User: The target is a response regulator transcription factor from Chloroflexota.

Target sequence: MMVVDDHALFRDGMVSVVDNQPDMEVVGEASDGLEAFIMAQQLRPNVILMDINMPGTDGLEATRMITQALPDTHIIMLTVRDNDVQIFEAIRNGAVGYLLKTIRARDLIDMIHTAAKGQAALSPGLALRVMSEFRRLGEPEPAEKSSVQPSDEIVETDNRLDQLTDREAEVLNLVSEGLSDKEISEALYISLYTVKSHVRNILSKLHVKNRREAARLAKK

Starting minibinder: SPSFEAFLKNFGSFDMFLSIIRTAAKGGEPEFFEIMEDILEGFDHAMTPEQREELERLYEELRAQ

Predicted structure:
């Protein structure tokens, strides 16, 4: 397996934990994402421990590149911070796991064994958060129960736009350009139901009644 | 960034989707089954009949515990 981190002391500690296992061997180390990609192509490791935040080519981009080139290589992301956007991006880029750097050595070893089988190397809590994202993307729910609140409880219109996910912002931008749900579906390569779900979530977060009002807020 | 629909269509990792669900179930959170029911309903058009049957079987397996 490979260990990729720009912090030498942490990387050496991870190598020590792995090399103490009789069924594991560190075959390579790297300190940035491009080095990791080049070495992975030569070494063809079964598991990579990949730091997210590195100078140059970051761990998320390296994960995308490696999983495209080496589909039999399984990547576990390591991070100091619990961040939903990074978790979803890591899974979308082909990572099988996402762990905090505070993980205990025994739990790390178990996660490496899980990842080697191509299975989800996530804590139960993180896995549930990923499931909540699956639900959001698949569910065309009416979002008006809580969003019926009077607009006088929401005094800062511009802050509402900051509550949108990156995908919701993309959808809203296309709505403001006058694209239909079907045209948005085709442009973004997502299902019509997923577009409708995004539009409903946008209306809820912006506290507006229809897409015409949402488009008005996006243009301001 | 690629959509989850594109991810699901290319699911050489439908097993990963199931693996994430099995892992989440281990947490014992009360909202787990509600979320899983919403996923079953929300992805009805995106799953093959075989994928739907497998996911429904997993739901019943986890519910029986």

Expert: All structures and binding outcomes here are computed, not measured.

User: The first mutant is Phe43→Met/His45→Gln. In the binder's third helix, Phe43 touches target Phe134, Leu137 and Gly138, while His45 has no steady contact. Is this an improvement or a regression?

Expert: Neither; it is predicted to perform on par, so the starting design remains the baseline. Met43 keeps Phe134 and Gly138, and Gln45 makes no lasting contact. An aromatic ring seems unnecessary at 43.

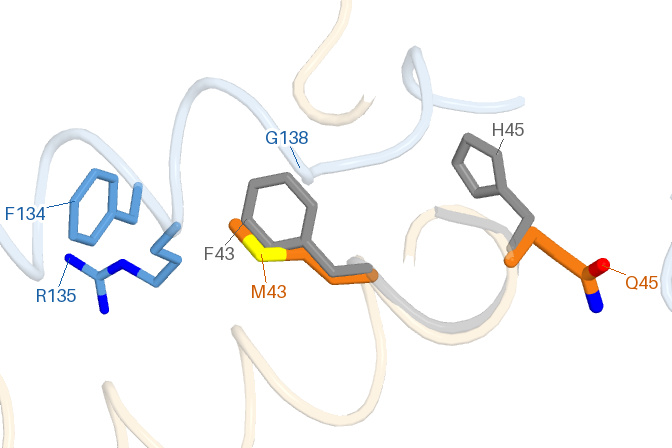
Phe43→Met/His45→Gln near target Phe134, Arg135 and Gly138, with old side chains gray, new ones orange and target residues blue. Each close-up shows one of several predicted models, with close polar atoms joined by dashes; the text goes by what most predictions agree on, which may be fewer bonds.

User: Is Pro2→His/Ser3→Pro/Leu40→Met an upgrade? None of these binder residues, two at the N-terminus and one in helix 3, steadily touches the target.

Expert: Yes, it's a predicted upgrade and becomes the baseline. Met40 reaches target Tyr193, as does the binder's Glu56, while His2 and Pro3 stay unengaged. Methionine's long, flexible side chain may suit that aromatic ring, though no substitution is tested alone.

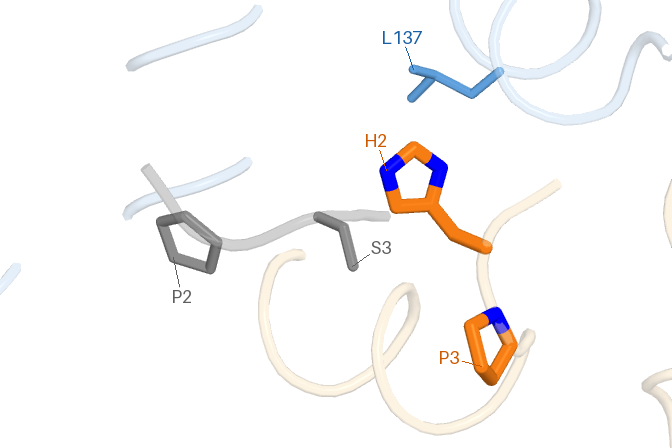
Ser3→Pro and Pro2→His, shown with target Leu137.

User: In helix 2, Ala24 sits against target Ala127, Leu128 and Met131, and Gly27 grazes Pro124. Glu31 in helix 3 touches Leu128. Does Ala24→Val/Gly27→Ala/Glu31→Asp undermine the baseline?

Expert: Yes, it severely undermines predicted binding. Val24 keeps the same neighbors and Ala27 meets Pro124, but binder positions 31, 32 and 35 all lose Leu128. Extra bulk may push helix 3 away, and the shorter aspartate may also contribute.

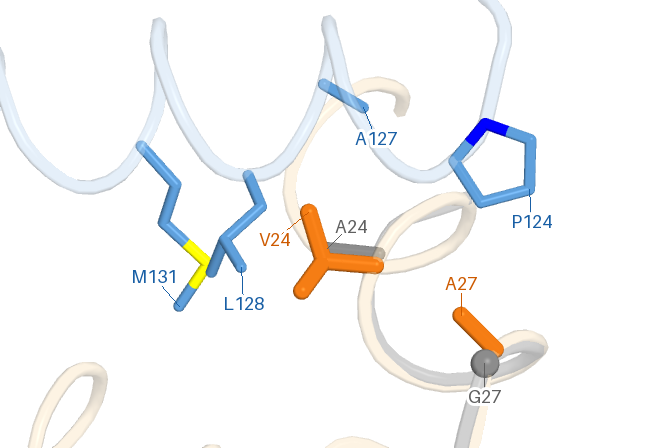
Ala24→Val and Gly27→Ala beside target Pro124, Ala127, Leu128 and Met131.

User: Assess whether Glu34→Leu/Glu41→Leu damages binding. In helix 3, Glu34 touches target Arg200 and Glu41 hydrogen-bonds to Ser197.

Expert: It doesn't; modelled binding is stable, and the baseline stays. Leu34 loses Arg200, and Leu41 rests on Ser197 without the hydrogen bond, so these polar contacts appear dispensable.

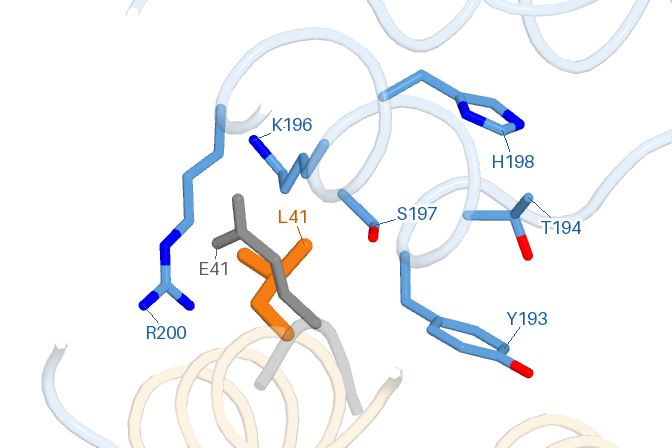
Glu41→Leu near target Tyr193, Ser197 and Arg200.

User: The binder's loop residue Phe11 contacts target Ile91, Arg92 and Phe134, and Glu56 in helix 4 contacts Tyr193. Is binding worse or better with Phe11→Tyr/Glu56→Met?

Expert: Neither; the prediction is about unchanged, and the substitutions are not kept. Tyr11 retains only Arg92, while Met56 still touches Tyr193. Phe11's hydrophobic contacts may matter little.

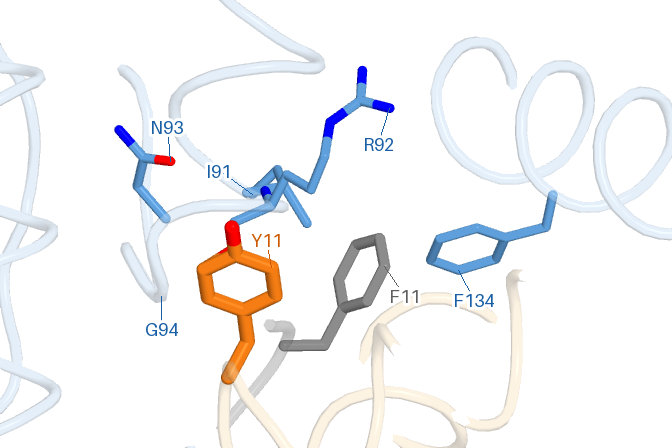
Phe11→Tyr beside target Ile91, Arg92 and Phe134.

User: Is Thr23→Trp/Phe32→Val bad news for binding? Thr23 in helix 2 rests on target Ala127, and Phe32 in helix 3 on Leu128 and Met131.

Expert: Yes, very bad news in the prediction. The binder shifts, Trp23 only skims the surface around Ala127, and Val32 loses Leu128. Binder Ile39 leaves Met131, and both Tyr193 contacts disappear. Tryptophan may be too large here, and valine too small to replace the ring.

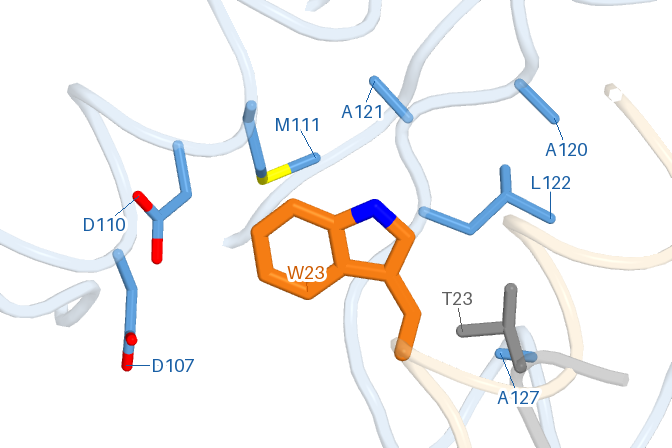
Thr23→Trp near target Ala120, Leu122 and Ala127.

User: Is Thr23→Leu/Ala24→Phe/Met36→Lys an improvement or a regression? Thr23 touches target Ala127, Ala24 touches Ala127, Leu128 and Met131, and Met36 in helix 3 touches Met131.

Expert: A large predicted regression. No reliable bound arrangement emerges, so there are no new contacts to read. Crowding at 24 and a charge beside the target's hydrophobic Met131 are both plausible causes.

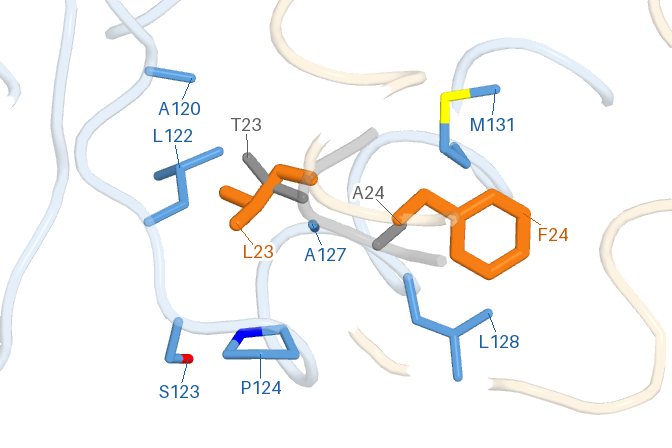
Ala24→Phe and Thr23→Leu near target Ala127, Leu128 and Met131.

User: Ile20 in helix 2 lies against target Ala127, Val130 and Phe134, and Ile39 in helix 3 against Met131, Phe134 and Arg135. Is Ile20→Arg/Ile39→Tyr an upgrade?

Expert: No, it's a steep predicted downgrade, and the binder cannot be placed with confidence. Both isoleucines cover a largely nonpolar face, where a buried charge or a bulky polar ring probably fits badly.

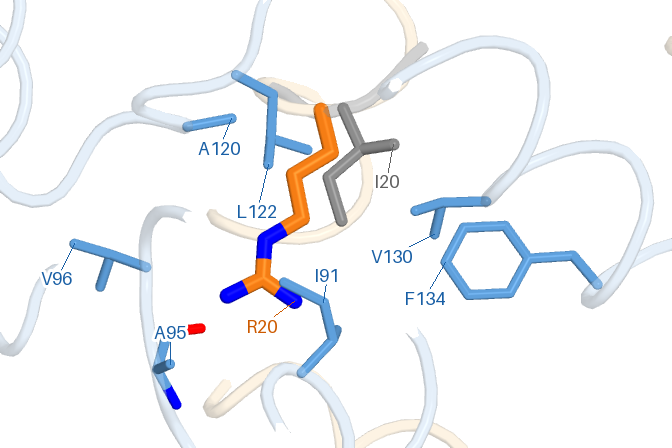
Ile20→Arg, laid onto the baseline's pose, near target Leu122, Val130 and Phe134.

User: Does Asn10→Ser/Phe17→Tyr undermine the baseline? Asn10 in helix 1 brushes target residues Ile91 through Gly94, and Phe17 in helix 2 contacts Phe134.

Expert: Yes, predicted binding falls. Ser10 makes no steady contact, Tyr17 keeps Phe134, and binder Glu56 loses Tyr193. The added hydroxyl may be unwelcome in nonpolar surroundings, but the contacts don't settle the cause.

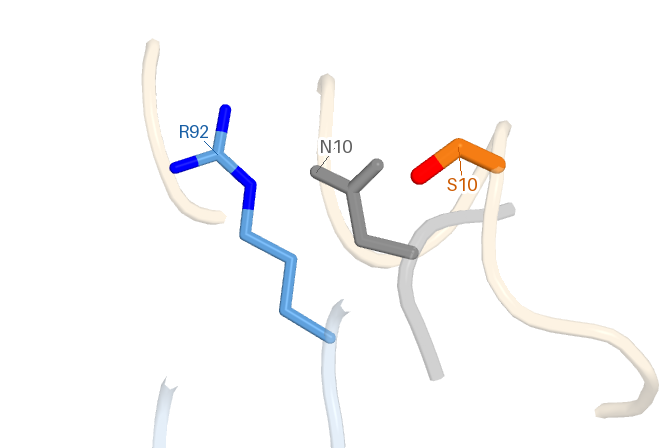
Asn10→Ser near target Arg92.

User: Assess whether Ile35→Phe/Phe43→Lys/Tyr59→Gln damages binding. Ile35 in helix 3 touches target Leu128, Met131 and Arg135. Phe43 currently touches Gly138, and Tyr59 in helix 4 has no steady partner.

Expert: It does; modelled binding suffers badly. Phe35 loses Leu128, and neither Lys43 nor Gln59 engages. The binder shifts, gaining contacts through Pro3 and Thr23, but its Phe17 and Ile20 leave Phe134 and its Ala24 leaves Met131. The ring at 35 may pry the central packing apart, though Lys43 could share the blame.

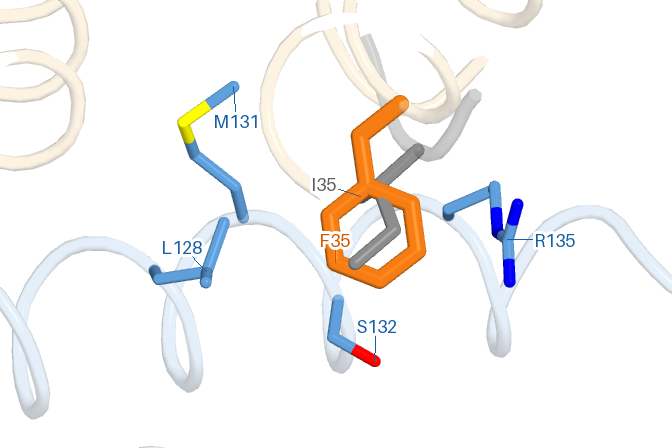
Ile35→Phe beside target Leu128, Met131 and Arg135.

User: Neither Phe4 in helix 1 nor Gly12 in the following loop steadily contacts the target. Is binding worse or better with Phe4→Val/Gly12→Arg?

Expert: Better, by prediction, and this mutant becomes the baseline. Arg12 hydrogen-bonds to target His74 and the backbone of Pro71, Thr73 and Gly94, and leans on Val96. Val4 meets Leu137, and binder Phe7 gains Phe88. Arginine's reach and multiple donors suit backbone carbonyls, though the new hydrophobic packing may also help.

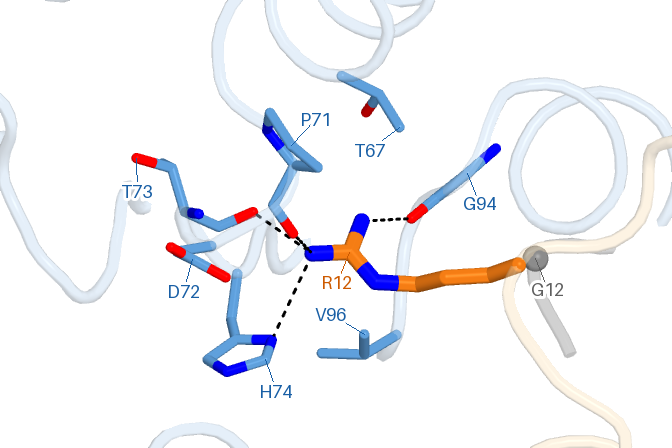
Gly12→Arg among target Pro71, Thr73, His74, Gly94 and Val96.

User: Is Thr23→Val/Glu41→Asp bad news? In this baseline, Thr23 touches target Leu122 and Ala127, and Glu41 has no steady contact.

Expert: No, it's predicted to be neither good nor bad, so the baseline stands. Val23 keeps only Ala127, Asp41 touches Ser197, and binder Lys26 loses Pro124. Valine is close to threonine in shape, suggesting that size matters more at 23 than the hydroxyl.

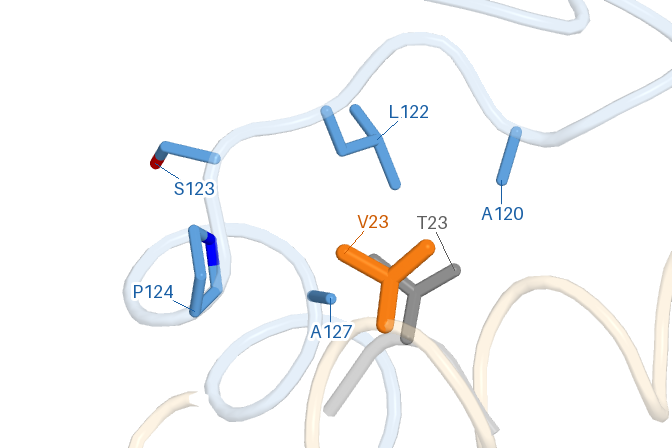
Thr23→Val near target Leu122, Pro124 and Ala127.

User: Is Arg12→Gln/Ala24→Val an improvement or a regression? Arg12 bonds to target Pro71, Thr73, His74 and Gly94, while Ala24 sits on Ala127, Leu128 and Met131.

Expert: A predicted regression. The shorter Gln12 loses those bonds and touches only Thr67. Val24 keeps its neighbors, but binder Lys26 loses Pro124, and Phe32 and Ile35 lose Leu128, as in the earlier Val24 mutant. Both substitutions may carry a cost.

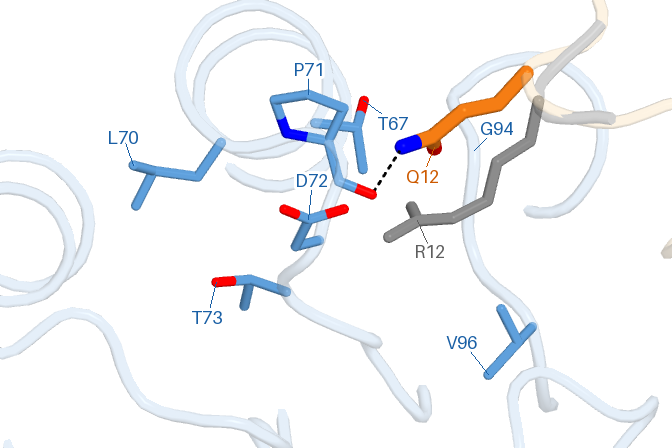
Arg12→Gln near target Thr67, Pro71, Thr73 and Gly94.

User: Is Ala24→Phe/Ile35→Thr/Tyr59→Phe an upgrade? Ala24 and Ile35 share target Leu128 and Met131, and Tyr59 now touches Tyr193.

Expert: No, it's a large predicted downgrade. Phe24 keeps alanine's partners, but Thr35 only grazes Arg135 and Phe59 loses Tyr193. Binder Phe17 and Ile20 gain Met131, while Ile20 loses Phe134 and Phe32 loses Leu128. Bulk at 24 and a smaller, polar residue at 35 probably disturb the central fit.

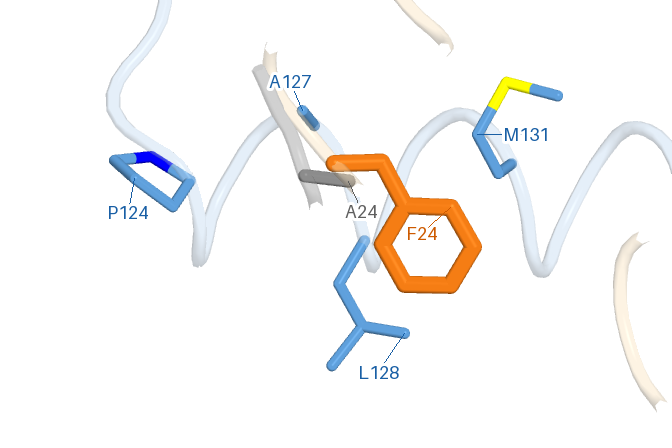
Ala24→Phe against target Ala127, Leu128 and Met131.

User: Does Phe11→Pro/Met16→Leu/Phe43→Asn undermine the baseline? Phe11 touches target Ile91, Met16 in helix 2 touches Val96, Gln119 and Ala120, and Phe43 touches Phe134 and Gly138.

Expert: No, it keeps pace in the prediction, without replacing the baseline. Pro11 disengages, Leu16 retains Val96 and Ala120, and Asn43 makes only glancing contact. Binder Val4 gains Phe134, and Phe7 trades Phe88 and Leu137 for Ile91. Such rearrangements may compensate, and positions 11 and 43 again look tolerant.

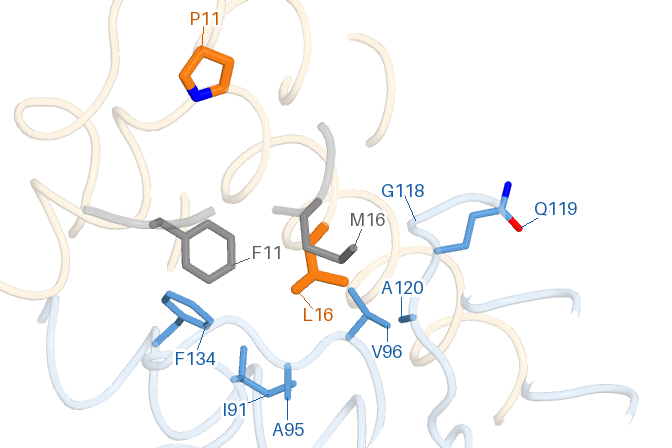
Met16→Leu and Phe11→Pro near target Ile91, Val96 and Ala120.

User: Assess whether Phe7→Tyr/Glu31→Arg/Glu37→Lys damages binding. Phe7 in helix 1 contacts target Phe88, Arg92, Phe134 and Leu137. In helix 3, Glu31 touches Leu128 and Glu37 brushes Tyr193.

Expert: It does; modelled binding suffers. Tyr7 keeps only Arg92 and Phe134, and neither new basic residue engages. Binder Phe32 and Ile35 lose Leu128, and Arg12 loses its Gly94 bond. The hydroxyl may disrupt nonpolar packing, while the charge reversals may unsettle helix 3.

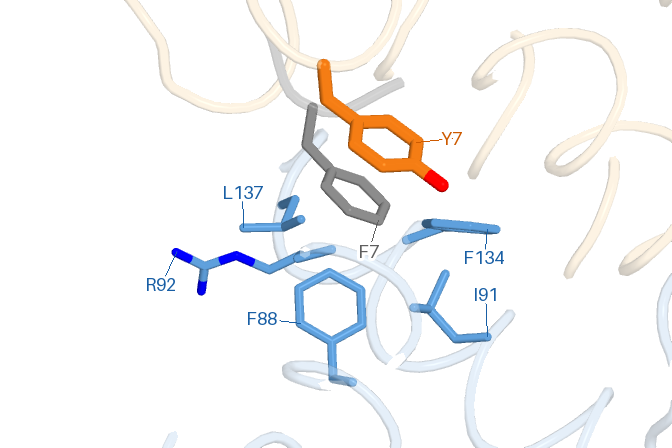
Phe7→Tyr among target Phe88, Arg92, Phe134 and Leu137.

User: Which design comes out best, and what does this target want?

Expert: The best predicted binder carries Pro2→His/Ser3→Pro/Phe4→Val/Gly12→Arg/Leu40→Met and has a confidently modelled interface.

Final sequence: SHPVEAFLKNFRSFDMFLSIIRTAAKGGEPEFFEIMEDIMEGFDHAMTPEQREELERLYEELRAQ

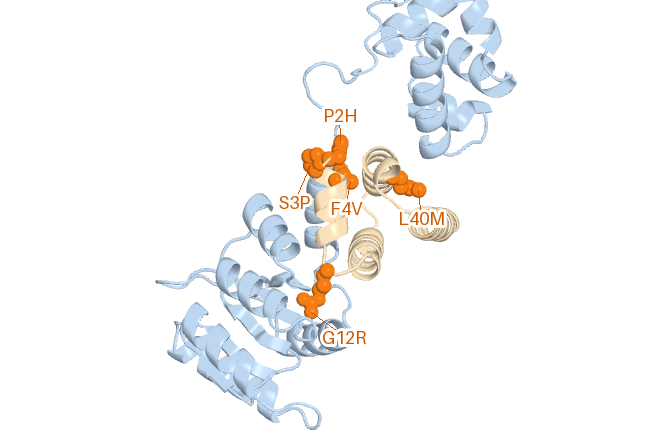
The final complex, with the target pale blue, the binder pale orange and side chains that differ from the start as orange spheres.

The predictions favor close hydrophobic packing on the target helix spanning Ala127 to Phe134, supplied by binder Phe17, Ile20, Phe32, Ile35, Met36 and Ile39. They favor a small alanine at 24 and a compact threonine or valine at 23. Around this core, the best design has Arg12 bonding to the target's backbone, Val4 and Phe7 covering Leu137, Met40 on Tyr193, and Asp38 forming a salt bridge with Arg135. Binder positions 11, 34, 41 and 43 tolerate some variety.

Since substitutions always come in groups, individual effects remain inferences. Still, the predictions argue against bulk at 23 or 24, charge at 20 or 36, aromatic rings at 35 or 39, tyrosine at 7 or 17, and changes that pull helix 3 off the target's Leu128.